The target is the Holliday junction endonuclease from Actinomycetota.

Target sequence: MTAPYVVGLDLSLTATGVADINGTRTIKCGDLRGCDRFSWIVSDIFGDGTVQAADLVVIEGPAYSRALGAGHHEAAGLWWHIVYRLTAHGVPYAVVPPTSLKKYTTGKGNATKPDMRMALFQRAGLDLRDDNQVDAWWLRAAGLDHLGSPPVELPQGAA

Starting minibinder: MIEEIIRLLEENASLNAQIEDIAANGPDPEEDDKEEDRLQGQVWDVMDKLKPLYFQLFDMMEQ

In silico complex, binder last:
Amino acid sequence: MTAPYVVGLDLSLTATGVADINGTRTIKCGDLRGCDRFSWIVSDIFGDGTVQAADLVVIEGPAYSRALGAGHHEAAGLWWHIVYRLTAHGVPYAVVPPTSLKKYTTGKGNATKPDMRMALFQRAGLDLRDDNQVDAWWLRAAGLDHLGSPPVELPQGAA
Amino acid sequence: MIEEIIRLLEENASLNAQIEDIAANGPDPEEDDKEEDRLQGQVWDVMDKLKPLYFQLFDMMEQ
């Protein structure tokens, strides 16, 4: 029996994290802005067909809880467009609230970025130095767990 | 309509800020968990309203 194919996405205008069966990566946008940046991110996510083949894509949401400026509208547009594309391709997706991801990972809803990174190192032996990749990894782990294939043992309160 | 999307995004942001505040500062884990669940339910309701608006917008851009 093969494990389900799950992708974790930590969507961001500047540094989207992606985790799949082959590892983790960050979508770097350089000096791109506006529509060019939007297109670059979408093309990276969907460009090689691997996301379209996923059994589940897990996305952190909602991503726009901070100070409301022009950037948060653009981030919301990206977020919903990715969901739109997943739906158009018939790819199942799940949305994990930020506090739920933190509780899943560490047992506490207010976990810091170092806490999330430390949990990854302690439980999976991975020293990922990119916070975006750490979050994406845990999103994928939550999806795998949901489908009955948890990649690591979790703290008592995380489940 | 764009105005309704903006209104819903502001409501979503307010709800998420309240959830994060409870997670950081809540005094009573059992009551905090219940309040977080209630607020998260409202977030899901807002997202259910946002989805068809964004999908209609994107459908128009495809035409």

All structures and binding effects here are computed predictions, not measurements.

## Variant 1

The starting binder is the first template, the design to beat. How does it respond to E to Q at position 20, A to L at 23, K to P at 51 and F to Y at 55?

The variant comes out far behind in the prediction and cannot be placed reliably. Binder K51 had touched target W80 and hydrogen-bonded to target Y93. Proline cannot make that bond and may distort helix 2, though the other mutations could contribute.

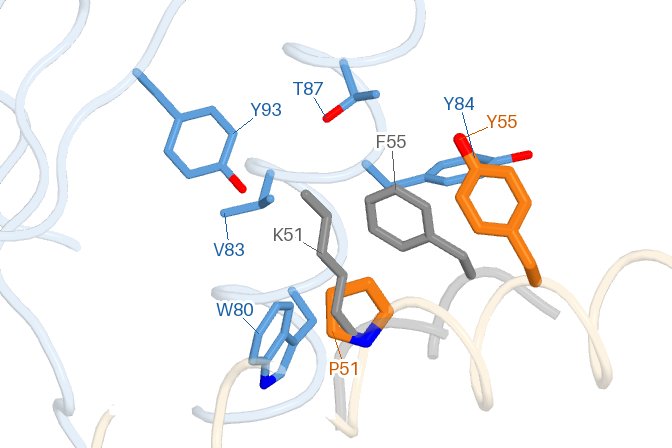
Mutations F to Y at 55 and K to P at 51, overlaid on the template pose (old side chains gray, new orange), with target W80, Y84 and Y93 (blue). Only one of the repeated predictions is pictured each time, with dashes for its possible hydrogen bonds; the text follows the consensus of the predictions, so the two can differ.

## Variant 2

What follows from L to F at position 9 and F to V at 55?

The pair is expected to reduce affinity. Binder F9 reaches beyond target A76 to Y64, H72 and H73, but V55 loses target V83 and T87, keeping only Y84. Losing the ring at 55 may outweigh the added contacts.

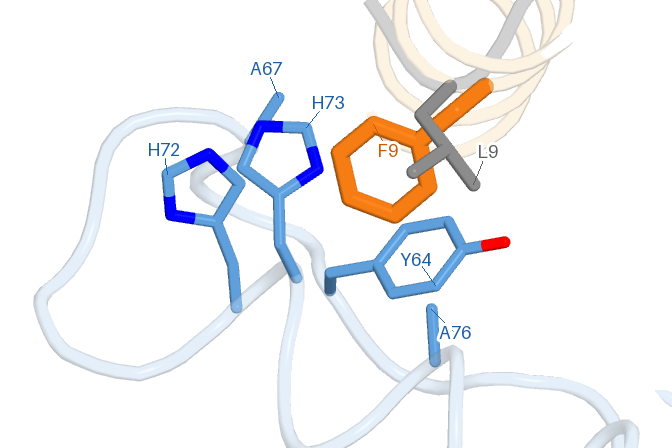
L to F at 9, beside target Y64, H72, H73 and A76.

## Variant 3

How do A to R at position 13 and N to V at 16 fare?

They come out ahead in the prediction, and this variant becomes the template. Binder A13 only grazed target L68, whereas R13 lies against target L68 and H72. Position 16 stays in light contact, and binder N12 gains a hydrogen bond to target Y64. Arginine's reach plausibly helps, although neither mutation is tested alone.

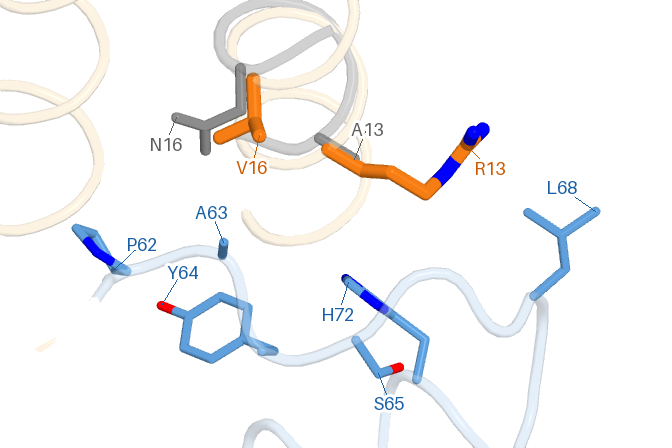
A to R at 13 and N to V at 16, with target P62, Y64, L68 and H72.

## Variant 4

What about R to A at position 13 with A to D at 24?

Affinity is expected to fall. Binder A13 gives up target L68 and H72, while position 24 merely brushes target N110 before and after. This points to the lost arginine.

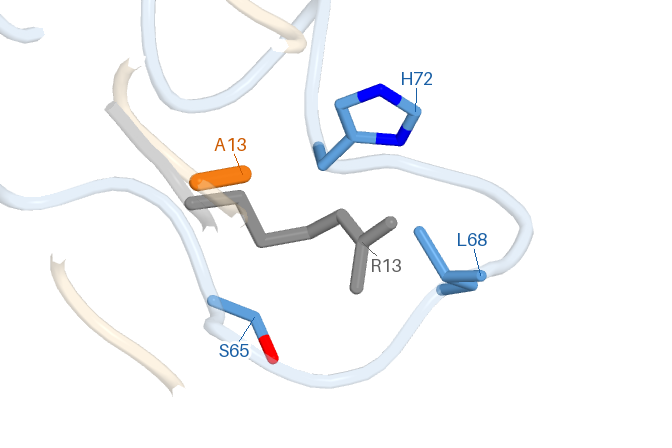
R to A at 13, near target S65, L68 and H72.

## Variant 5

What happens with E to M at position 36 and Y to F at 54?

The prediction is about level, so the template stays. Binder M36 drops the salt bridge to target K103, and F54 keeps target A76 and W80. Both the bridge and the tyrosine hydroxyl appear dispensable.

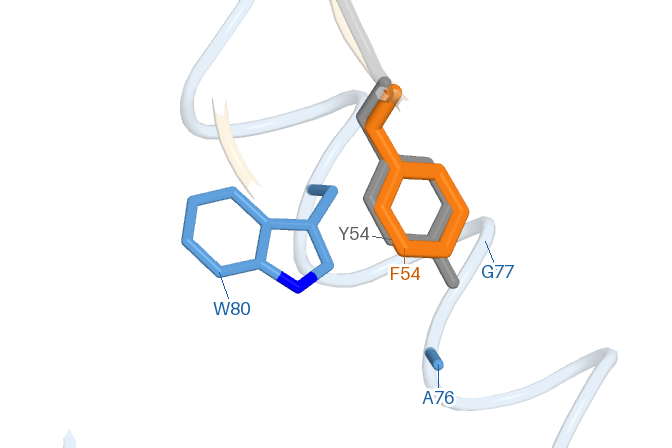
Y to F at 54, with target A76, G77 and W80.

## Variant 6

Where do E to H at position 36, M to I at 47, F to Q at 58 and D to V at 59 leave the binder?

It falls far behind in the prediction, with no dependable pose. Binder M47 had rested against target P62, W80 and V95, and F58 against target W80, H81 and Y84. Branched isoleucine and polar glutamine may suit this largely nonpolar surface poorly, and valine cannot reproduce D59's hydrogen bond to target Y84.

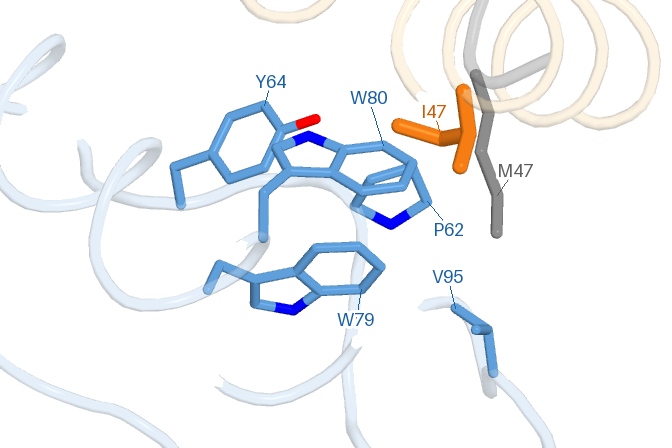
M to I at 47, overlaid on the template pose, with target P62, W80 and V95.

## Variant 7

What is the effect of N to H at position 12 and R to A at 13?

These mutations are expected to reduce affinity. Binder H12 touches target P62 and Y64 without asparagine's hydrogen bonds to them, and A13 again loses target L68 and H72. Binder E20's salt bridge to target R66 also disappears, suggesting a looser helix 1.

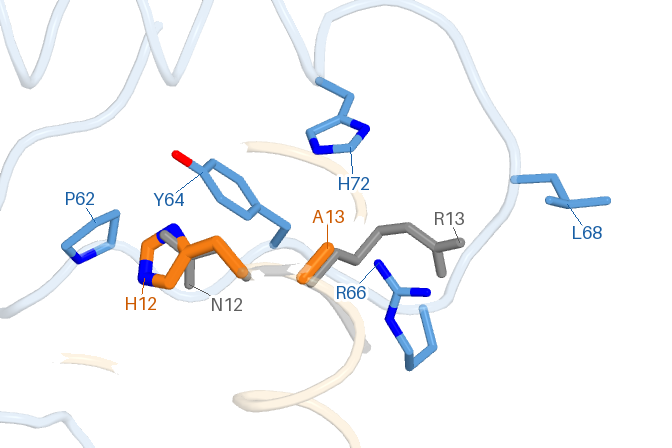
R to A at 13 and N to H at 12, near target P62, Y64, L68 and H72.

## Variant 8

How does E to Q at position 20 combine with A to D at 23?

The combination comes out behind in the prediction. Binder Q20 loses the salt bridge to target R66, while D23 forms one with target K103. The two bridges may not be equally valuable.

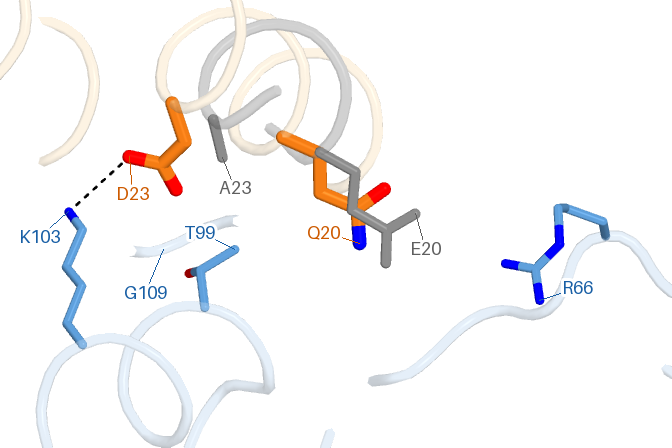
A to D at 23 and E to Q at 20, with target R66, T99 and K103.

## Variant 9

What do I to N at position 19 and F to I at 58 bring?

A large drop in affinity is expected. Binder N19 loses a faint contact with target T99, and I58 retains target H81 and Y84 but misses W80. Lost aromatic packing is a plausible cause, though asparagine could also destabilize helix 1.

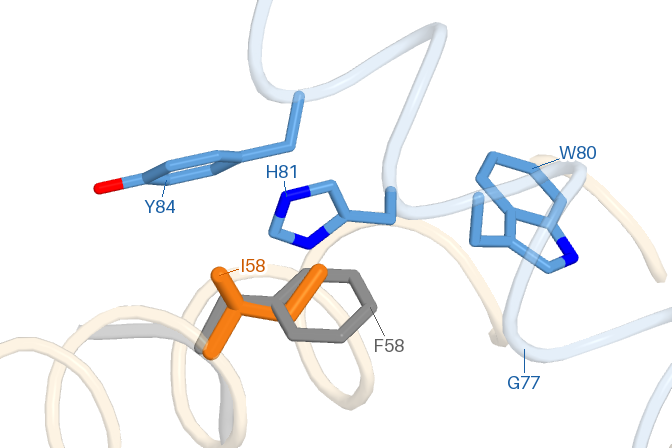
F to I at 58, beside target W80, H81 and Y84.

## Variant 10

How does the template take A to Y at position 24 and Y to A at 54?

The prediction puts this variant far behind and leaves its placement uncertain. Binder A24 was peripheral, whereas Y54 covered target A76 and W80. Alanine probably leaves a gap there that phenylalanine could fill, although Y24 may also interfere.

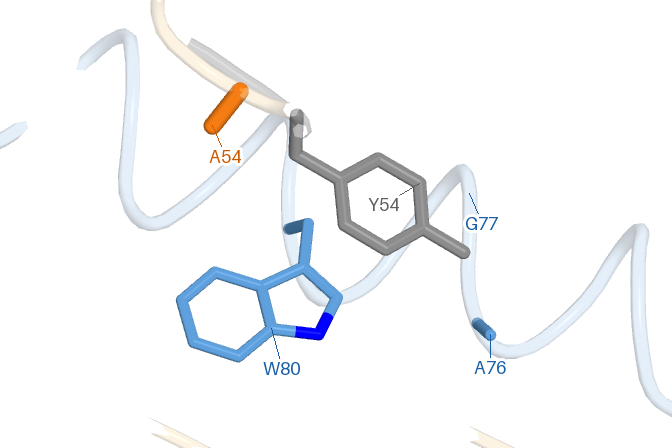
Y to A at 54, overlaid on the template pose, with target A76 and W80.

## Variant 11

What results from A to F at position 24, Y to F at 54, F to Y at 55 and D to N at 59?

Together they are expected to reduce affinity sharply, and no reliable pose emerges. Binder F54 was tolerated earlier, so suspicion falls elsewhere. A hydroxyl at 55 may fit poorly among target V83, Y84 and T87, but F24 and N59 cannot be excluded.

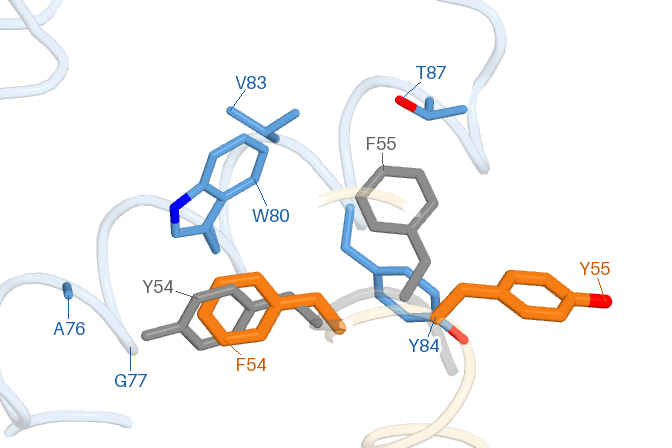
F to Y at 55 and Y to F at 54, overlaid on the template pose, with target W80, V83, Y84 and T87.

## Variant 12

How do E to K at position 20 and E to W at 36 perform?

They come out behind in the prediction. Binder W36 trades the bridge to target K103 for contact with target P97 and a hydrogen bond to target T99. Binder K20 loses target R66, and placing like charges nearby may cost more than tryptophan recovers.

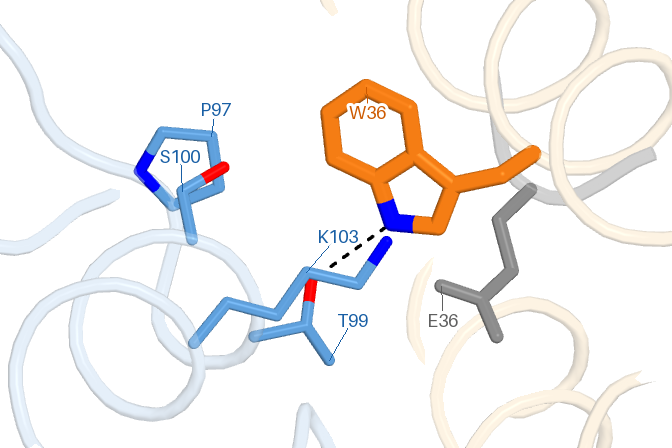
E to W at 36, near target P97, T99 and K103.

## Variant 13

What about R to F at position 13, W to Y at 44, M to Y at 47 and Y to H at 54?

Predicted affinity falls steeply, and the binder's position becomes uncertain. All four original residues touched the target, with binder W44 against target P62, V95 and P97. Rings alone seem insufficient without a matching shape, but no single mutation can be blamed.

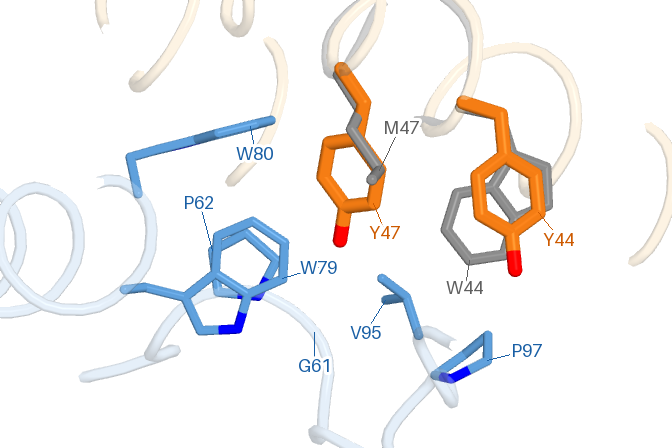
M to Y at 47 and W to Y at 44, with target P62, W80, V95 and P97.

## Variant 14

What follows from E to T at position 10, N to E at 12, E to M at 36 and P to R at 52?

This set is expected to enhance affinity and becomes the template. Binder E12 keeps a hydrogen bond to target Y64, and R13 gains one to the backbone of target S65. Binder T10, M36 and R52 make no lasting target contact, so contacts explain little. Replacing proline may steady helix 2.

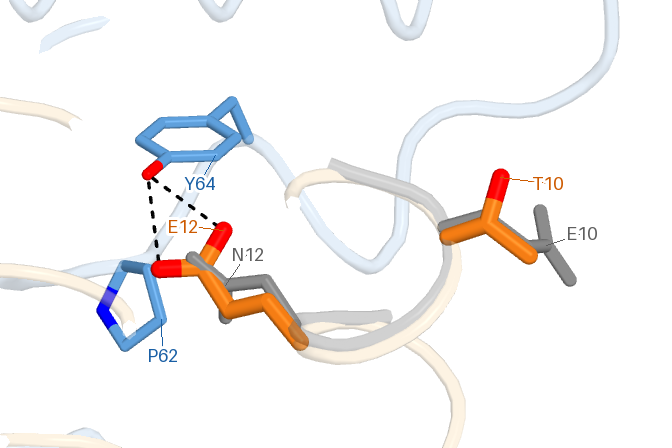
N to E at 12 and E to T at 10, with target P62 and Y64.

## Variant 15

How do I to H at position 6, L to I at 9, E to D at 20 and Y to I at 54 fare?

They come out far behind in the prediction. Binder D20 preserves the bridge to target R66, but H6 only skims target H73, I9 loses target Y64 and H73, and I54 loses target A76. Weaker packing along this target helix is a likely explanation.

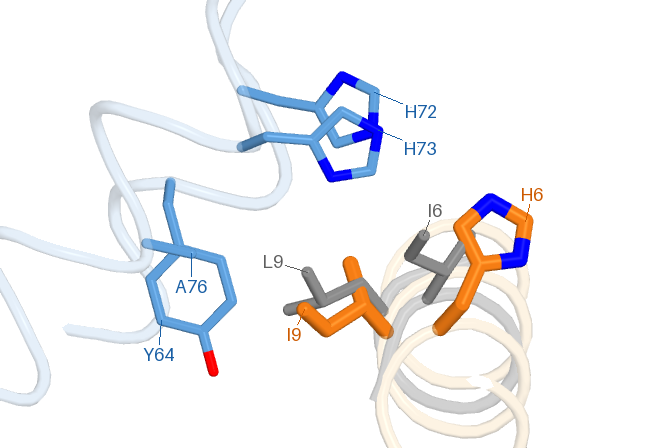
L to I at 9 and I to H at 6, near target Y64, H73 and A76.

## Variant 16

What happens with R to I at position 13 and L to A at 50?

The pair is expected to reduce affinity greatly. Binder I13 still meets target H72 but lacks arginine's hydrogen bonds to the target backbone at S65 and A67. Binder A50 still touches target W80, yet binder V43 and M47 lose target P62, suggesting that helix 2 is also disturbed.

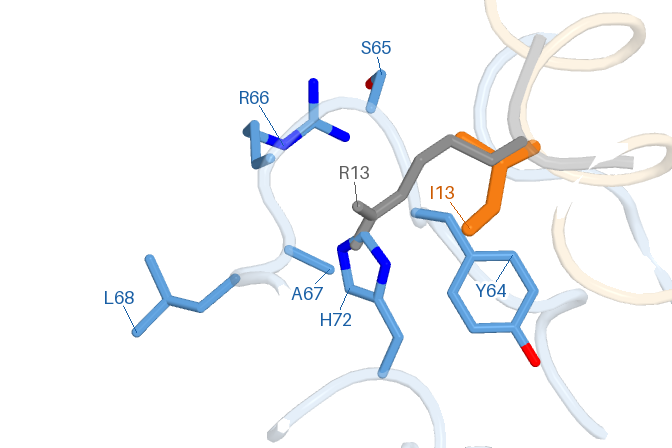
R to I at 13, beside target S65, A67 and H72.

## Variant 17

What do L to E at position 9, R to A at 13, V to Q at 16 and Y to F at 54 bring?

In the prediction, the variant lands far behind. Binder E9 hydrogen-bonds to target H73 but abandons target Y64 and A76. Binder A13 loses arginine's backbone bonds, and Q16 only grazes target P62. Since F54 keeps its contacts, the helix 1 mutations are the likelier cause.

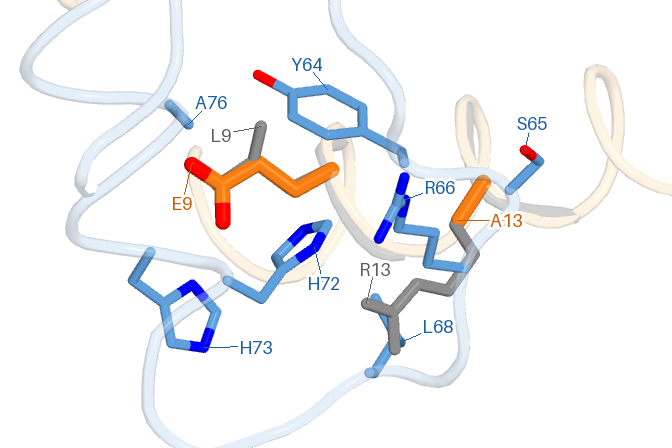
L to E at 9 and R to A at 13, with target Y64, S65, H73 and A76.

## What the predictions favor

Variant 14, which also carries the mutations of variant 3, is the best overall and comes out far ahead of the start in the prediction, with a confidently modelled interface.

Final sequence: MIEEIIRLLTEERSLVAQIEDIAANGPDPEEDDKEMDRLQGQVWDVMDKLKRLYFQLFDMMEQ

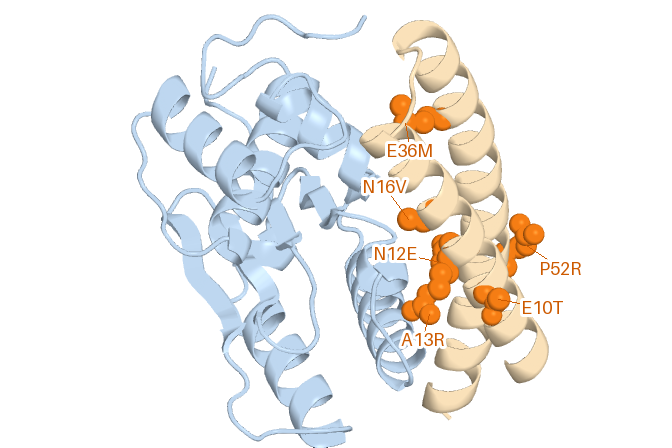
The final complex, with the target pale blue, the binder pale orange and side chains changed from the start as orange spheres.

On binder helix 2, the predictions favor large hydrophobic side chains: W44 beside target V95 and P97, and M47, L50, Y54, F55 and F58 across the patch around target W80 and Y84. Phenylalanine also appears acceptable at 54.

On helix 1, they favor nonpolar I6 and L9 near target H73, a hydrogen-bonding residue at 12 for target Y64, arginine at 13 reaching the target backbone at S65 and A67, valine at 16 near target P62, and an acid at 20 facing target R66. The salt bridge from binder position 36 seems optional.

Although mutations always came in groups, the predictions argue against replacing binder R13, removing the charge or reversing it at 20, giving up the rings at 54, 55 or 58, adding a hydroxyl at 55, and placing proline within helix 2.